The binder covers a patch of a nucleotidyltransferase domain-containing protein from Phascolarctobacterium, made up of one helix face, the strand beside it and nearby loops and helices. It is a minibinder of 73 residues. Every structure and binding effect here is a computed estimate, presumably a sensible one, and none has been measured.

Target sequence: MRTNLQENQEIEKLKECIVKALNPTKIYLFGSFAEGKQKEDSDFDFYVVMQDNTDERMVSLTTKAYKAIMGIGNRAVDIIVNKEHRFNSRKNLNLTVENEVARKGVLVYGK

Starting binder, the first lead: QSEEEVRRQKEQLIAIVKGLLSGNDEAIEAGEREYAAIENSPSFREAVEAALESPELSEFQKRALKGFARQLQ

Substitutions are always in the binder, and each mutant is built from and compared with the current lead.

Q: What do L to V at position 21 and A to V at position 64 do?

A: They are predicted to impair binding greatly. In the lead, L21 in helix 1 grazes target T63, Y66 and K67, while A64 in helix 4 sits against target Y66. Branched valine might crowd that tyrosine, but the mutant's placement is too uncertain to tell.

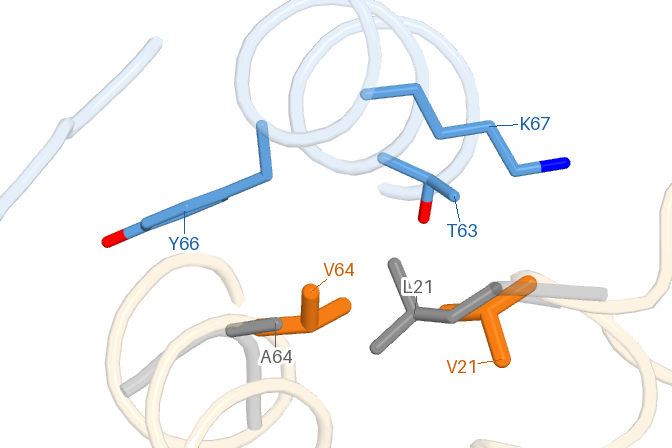
L to V at 21 and A to V at 64 near target T63, Y66 and K67, with old side chains gray, new ones orange and the target blue. Dashes in these pictures mark polar contacts in a single prediction; the text counts only contacts that most of the models share.

Q: What about L to N at position 20, A to Q at 36, F to V at 60 and Q to V at 71?

A: This mutant is predicted to bind far worse, and cannot be placed reliably. In helix 4, valine may be too small to replace F60 against target Y66 and M70, and it lacks the amide with which Q71 hydrogen-bonds to target M58, V59 and T62. The other substitutions could also contribute.

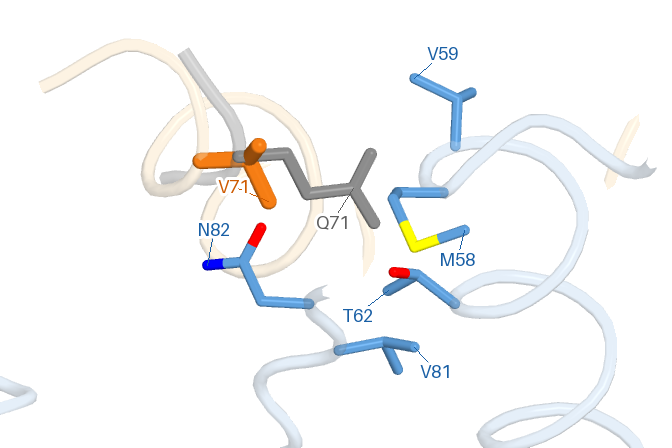
Q to V at 71 beside target M58, V59 and T62.

Q: How do Q to E at position 71 and Q to R at position 73 fare?

A: Binding is predicted to be worse, with no dependable model of the complex. Glutamate cannot donate hydrogen bonds to the target backbone as Q71 does. Arginine at the binder's tip might be repelled by target R86 and R90, which the backbone of Q73 contacts.

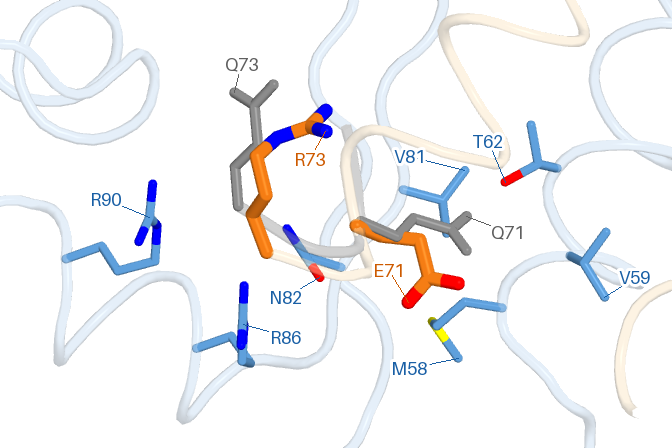
Q to E at 71 and Q to R at 73 with target M58, T62, R86 and R90.

Q: What follows from Y to F at position 35 and F to Y at position 68?

A: The pair is predicted to improve binding greatly, and becomes the current lead. F35 in helix 2 still rests on target V59. Y68 in helix 4 keeps the ring's contacts with target V59, T62 and T63 and adds a hydrogen bond to that last threonine. A ring with a polar tip plausibly suits this partly polar surface, though neither substitution is tested alone.

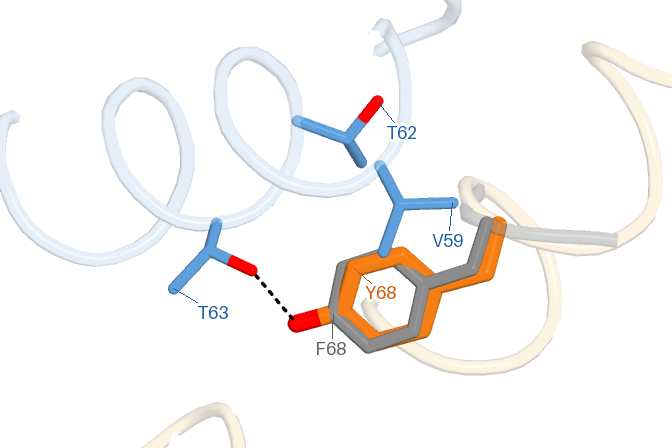
F to Y at 68 against target V59, T62 and T63.

Q: And R to F at position 70 with Q to A at position 71?

A: The mutant is predicted to bind better and takes over as the current lead. Near the end of helix 4, binder R70 lay against target I80, and F70 reaches both I80 and V97, a hydrophobic pair suited to a ring. A71 keeps contact with target M58 but gives up glutamine's hydrogen bonds, so those appear dispensable here.

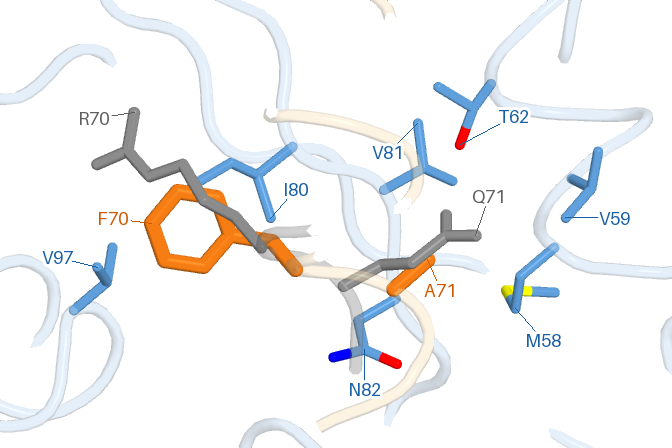
R to F at 70 and Q to A at 71 with target M58, I80 and V97.

Q: What happens with R to V at position 63 and F to L at position 70?

A: Predicted binding is far worse, and the binder's position becomes uncertain. In the lead, R63 in helix 4 forms salt bridges with target D43 and D78, which valine cannot do. Leucine may also cover target I80 and V97 less fully.

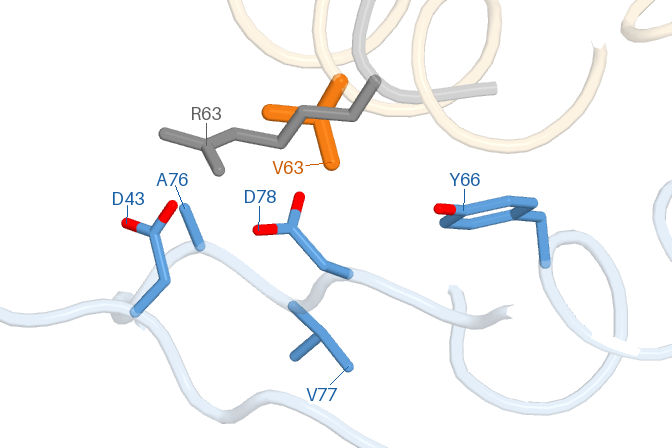
R to V at 63 near target D43, Y66 and D78.

Q: What of L to N at position 20, L to I at 21, I to Q at 28 and F to I at 60?

A: Together they are predicted to impair binding severely. N20 keeps a backbone hydrogen bond to target K67 but loses leucine's contact with target V59. I21 and Q28 now lean on target T63, while binder Y68 loses its packing there, perhaps displaced. I60 still meets target Y66 and M70, though without an aromatic face.

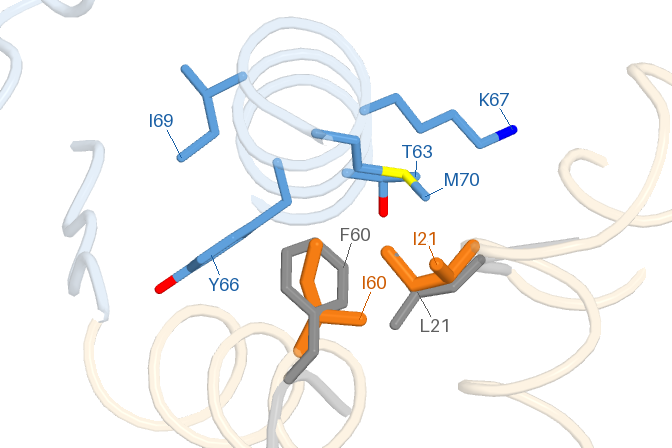
L to I at 21 and F to I at 60 near target T63, Y66 and M70.

Q: How does the binder take F to R at position 35 and F to Y at position 60?

A: It is predicted to bind much worse, with no trustworthy placement. Arginine brings charge to the hydrophobic contact with target V59, and tyrosine adds a hydroxyl where binder F60 meets target Y66 and M70. Either could be costly.

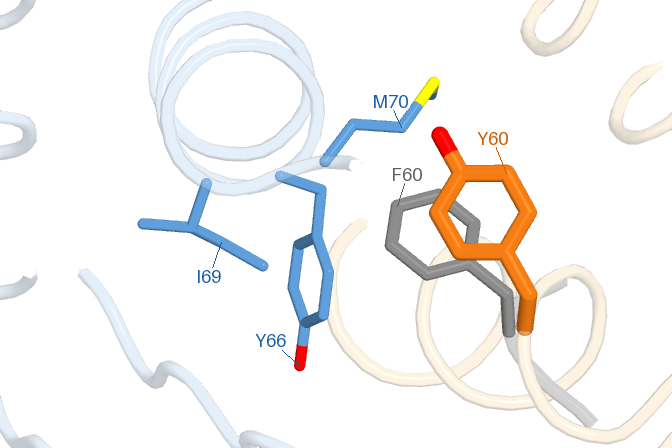
F to Y at 60, laid onto the lead's pose, with target Y66, I69 and M70.

Q: What comes of E to D at position 32 and S to T at position 58?

A: Predicted binding is essentially unchanged, so the current lead stays. In helix 2, E32 only brushes target S60, whereas the shorter D32 forms a salt bridge with target R57. Binder position 58, in a loop, has no lasting target contact either way. Binder L20 loses its backbone bond to target K67, which may offset the gain.

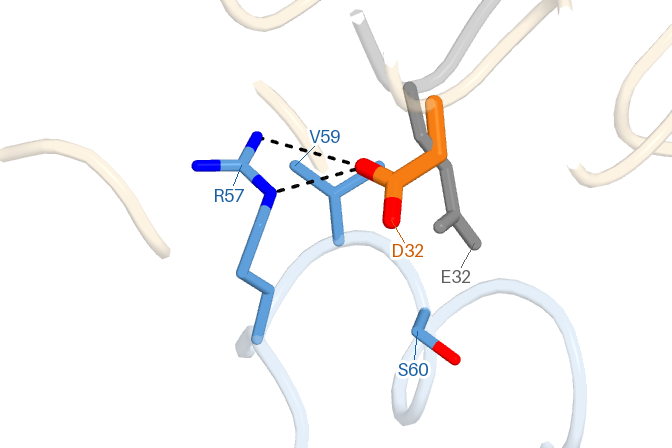
E to D at 32 near target R57, V59 and S60.

Q: What about L to M at position 20, I to V at 28, E to D at 32 and K to R at 66?

A: These are predicted to improve binding, and all carry forward in the current lead. V28 in helix 2 settles against target S60, T63 and K67, where isoleucine only skimmed the lysine. D32 pairs with target R57 and hydrogen-bonds to target S60. M20 touches the target only lightly, and the backbone bonds to target K67 move from binder positions 20 and 22 to 21 and 23. Binder R66 makes no stable contact. Since D32 brought no net gain in the previous mutant, the benefit may depend on its companions.

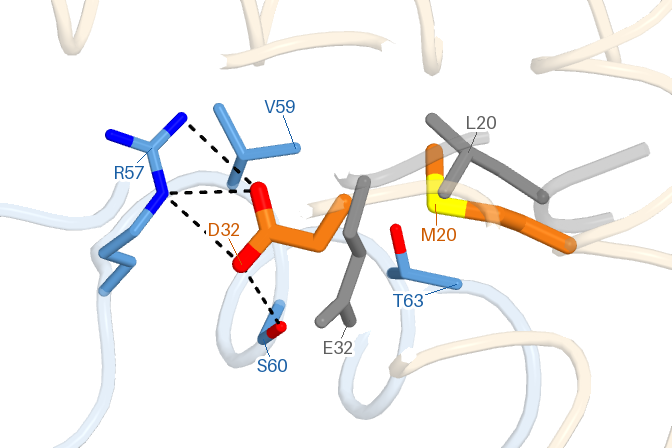
E to D at 32 and L to M at 20 with target R57, V59, S60 and T63.

Q: What do A to G at position 36 and A to S at position 71 do?

A: They leave predicted binding about the same and are not kept. G36 in helix 2 stays at the fringe of target R57, and S71 touches target M58 as alanine does. Both sites seem to tolerate another small residue.

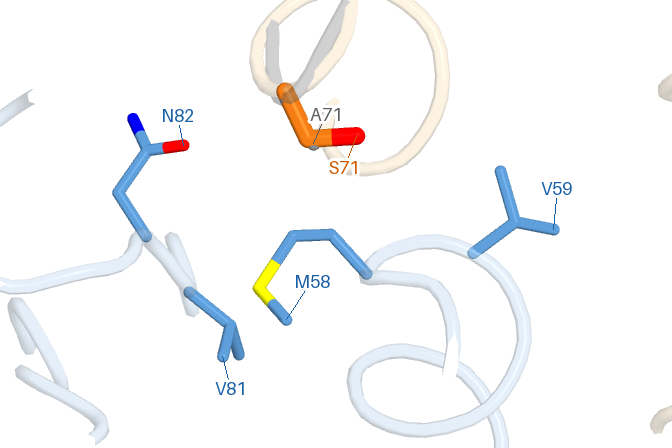
A to S at 71 beside target M58, V59, V81 and N82.

Q: And V to A at position 28, D to L at 32, E to K at 39 and Y to I at 68?

A: The mutant is predicted to bind far worse. A28 falls out of contact, L32 cannot pair with target R57, and K39, in a loop, loses glutamate's salt bridge to the same arginine. I68 keeps target V59 and T62 but loses T63. New hydrophobic contacts elsewhere apparently do not compensate.

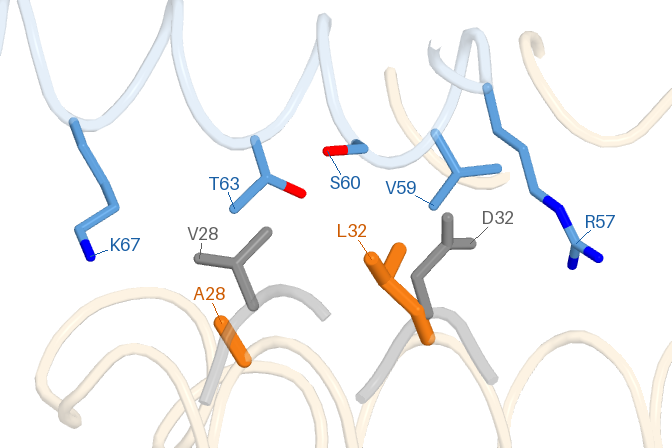
V to A at 28 and D to L at 32 near target R57, S60, T63 and K67.

Q: What is the effect of M to L at position 20 and A to R at position 71?

A: They are predicted to impair binding sharply. Yet R71 adds hydrogen bonds to target V81, N82 and R86, and L20 regains target V59. The backbone bonds to target K67 revert to their earlier arrangement, and binder V28 leaves target S60. The contacts do not readily explain so large a drop.

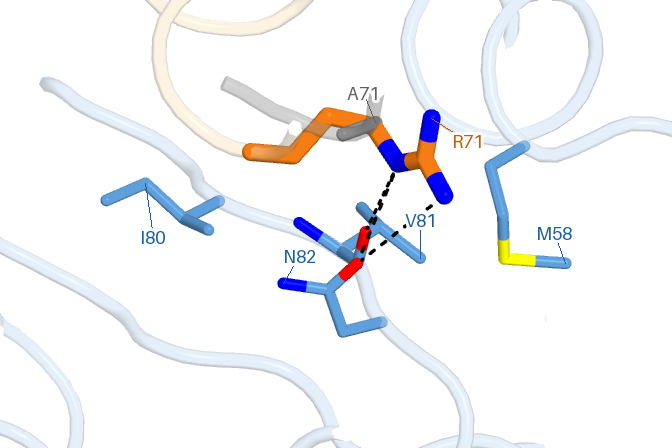
A to R at 71 among target M58, I80, V81 and N82.

Q: How about F to W at position 35, A to P at 36, E to K at 39 and F to W at 60?

A: Binding is predicted to be much worse, and the modelled complex is unreliable. The tryptophans may be too bulky against target V59 and Y66, proline could distort helix 2, and K39 puts positive charge near target R57.

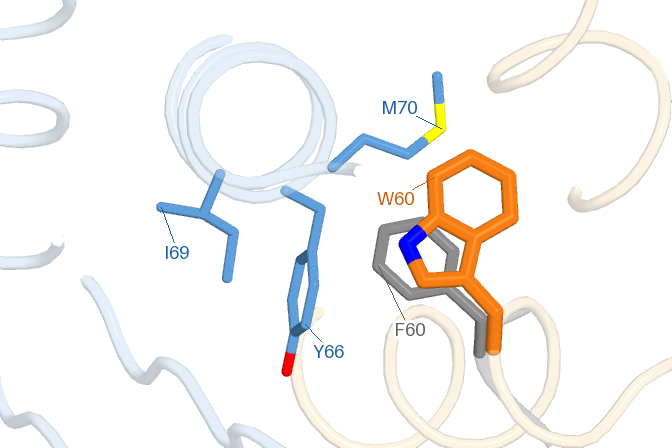
F to W at 60 beside target Y66, I69 and M70.

Q: What follows from M to Q at position 20, G to W at 23, R to H at 63 and Y to T at 68?

A: This combination is predicted to bind far worse, with no convincing placement. Histidine is shorter than binder R63 and mostly uncharged, a poor partner for target D43 and D78. Threonine removes the ring lying over target V59, T62 and T63. The other substitutions may disturb the binder's approach to target K67.

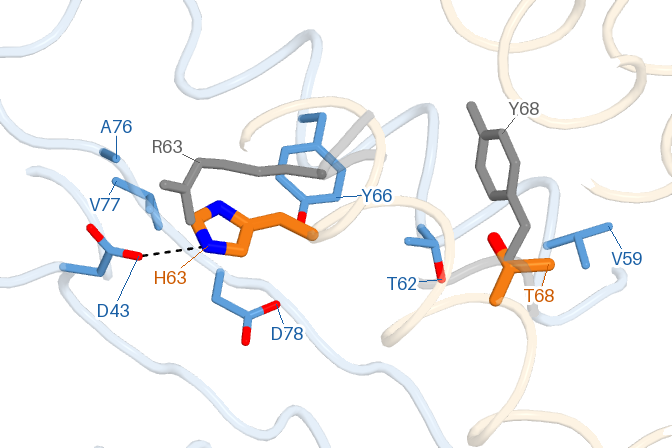
R to H at 63 and Y to T at 68 with target D43, V59, T62 and D78.

Q: What happens with M to L at position 20 and R to M at position 63?

A: The pair is predicted to impair binding. M63 preserves the contacts with target Y66 and A76 and adds V77, but loses the salt bridges to target D43 and D78. Binder R66 picks up D78, perhaps softening the loss. With L20, the bonds to target K67 again revert, so the lost charge may not be the only cause.

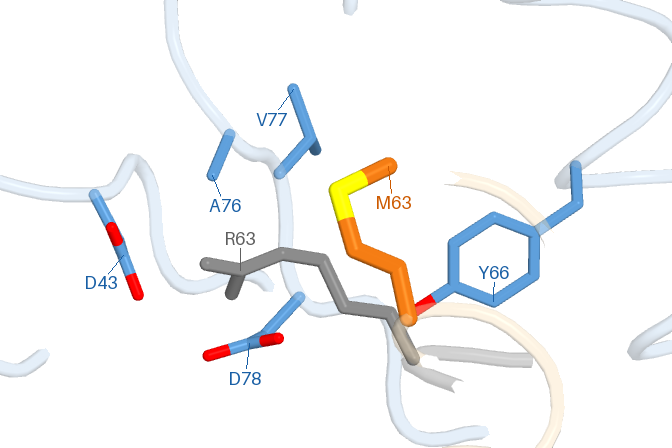
R to M at 63 among target D43, Y66, A76, V77 and D78.

Q: What of A to M at position 36 and Y to K at position 68?

A: This mutant is predicted to bind worse. K68 still touches target V59 and T62 and hydrogen-bonds to target T63, but no longer lies against it, suggesting that the ring matters as well as the bond. M36 moves onto target R57 as binder D32 loses its packing there.

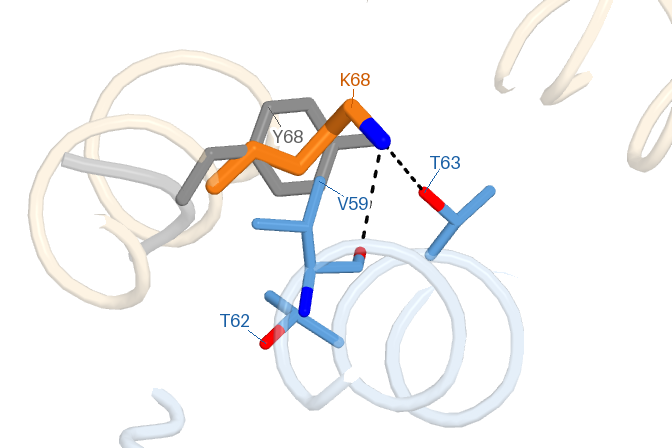
Y to K at 68 against target V59, T62 and T63.

Q: What do G to Q at position 23 and E to Y at position 39 do?

A: They are predicted to impair binding greatly. Both loop positions lose their partners: the backbone of G23 bonded to target K67, and E39 paired with target R57. Neighbouring binder residues 21 and 28 also lose contacts with that lysine, so glycine may permit a turn that glutamine disfavors.

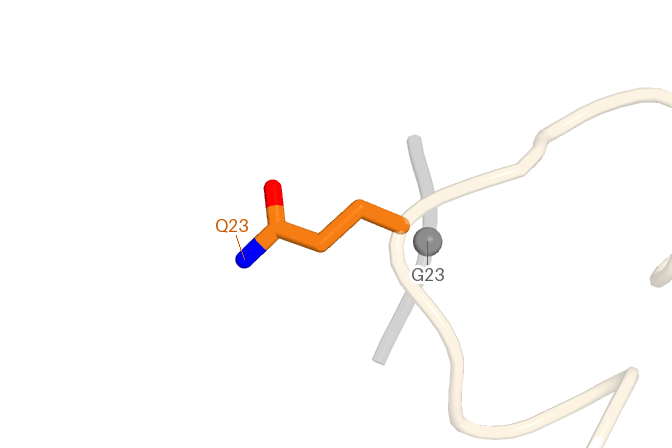
G to Q at 23, with no target residue close enough to be drawn.

The best design overall combines M20, V28, D32, F35, R66, Y68, F70 and A71. It is predicted to bind far better than the starting binder, with a confidently modelled interface.

Final sequence: QSEEEVRRQKEQLIAIVKGMLSGNDEAVEAGDREFAAIENSPSFREAVEAALESPELSEFQKRALRGYAFALQ

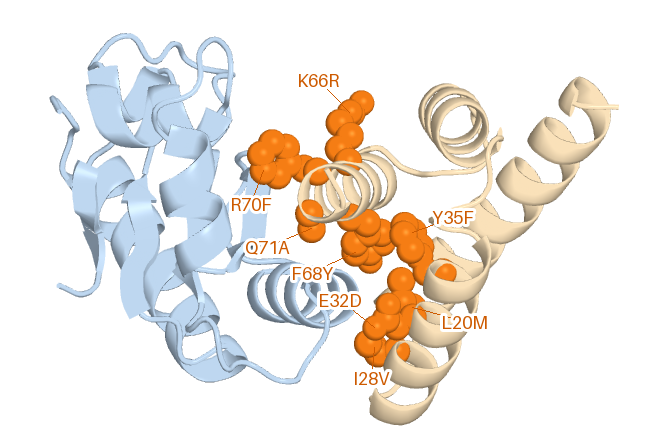
The final complex, with the target pale blue, the binder pale orange and side chains that differ from the start as orange spheres.

Q: What does this target want from a binder?

A: The predictions favor aromatic side chains on its hydrophobic patches: F35 on target V59, F60 on target Y66, I69 and M70, F70 on target I80 and V97, and Y68 across target V59, T62 and T63, with a hydrogen bond to the last. They favor complementary charges, with R63 facing target D43 and D78, and D32 and E39 facing target R57. Compact residues suit the closer approaches: V28, A64, alanine or serine at 71, and G23 in the loop beside target K67.

They disfavor mutants that remove those charges, replace the rings at 60 or 68, or add bulk at 23, 64 or 71, even when new contacts appear. Because the substitutions come in groups, each preference at a single position remains an inference.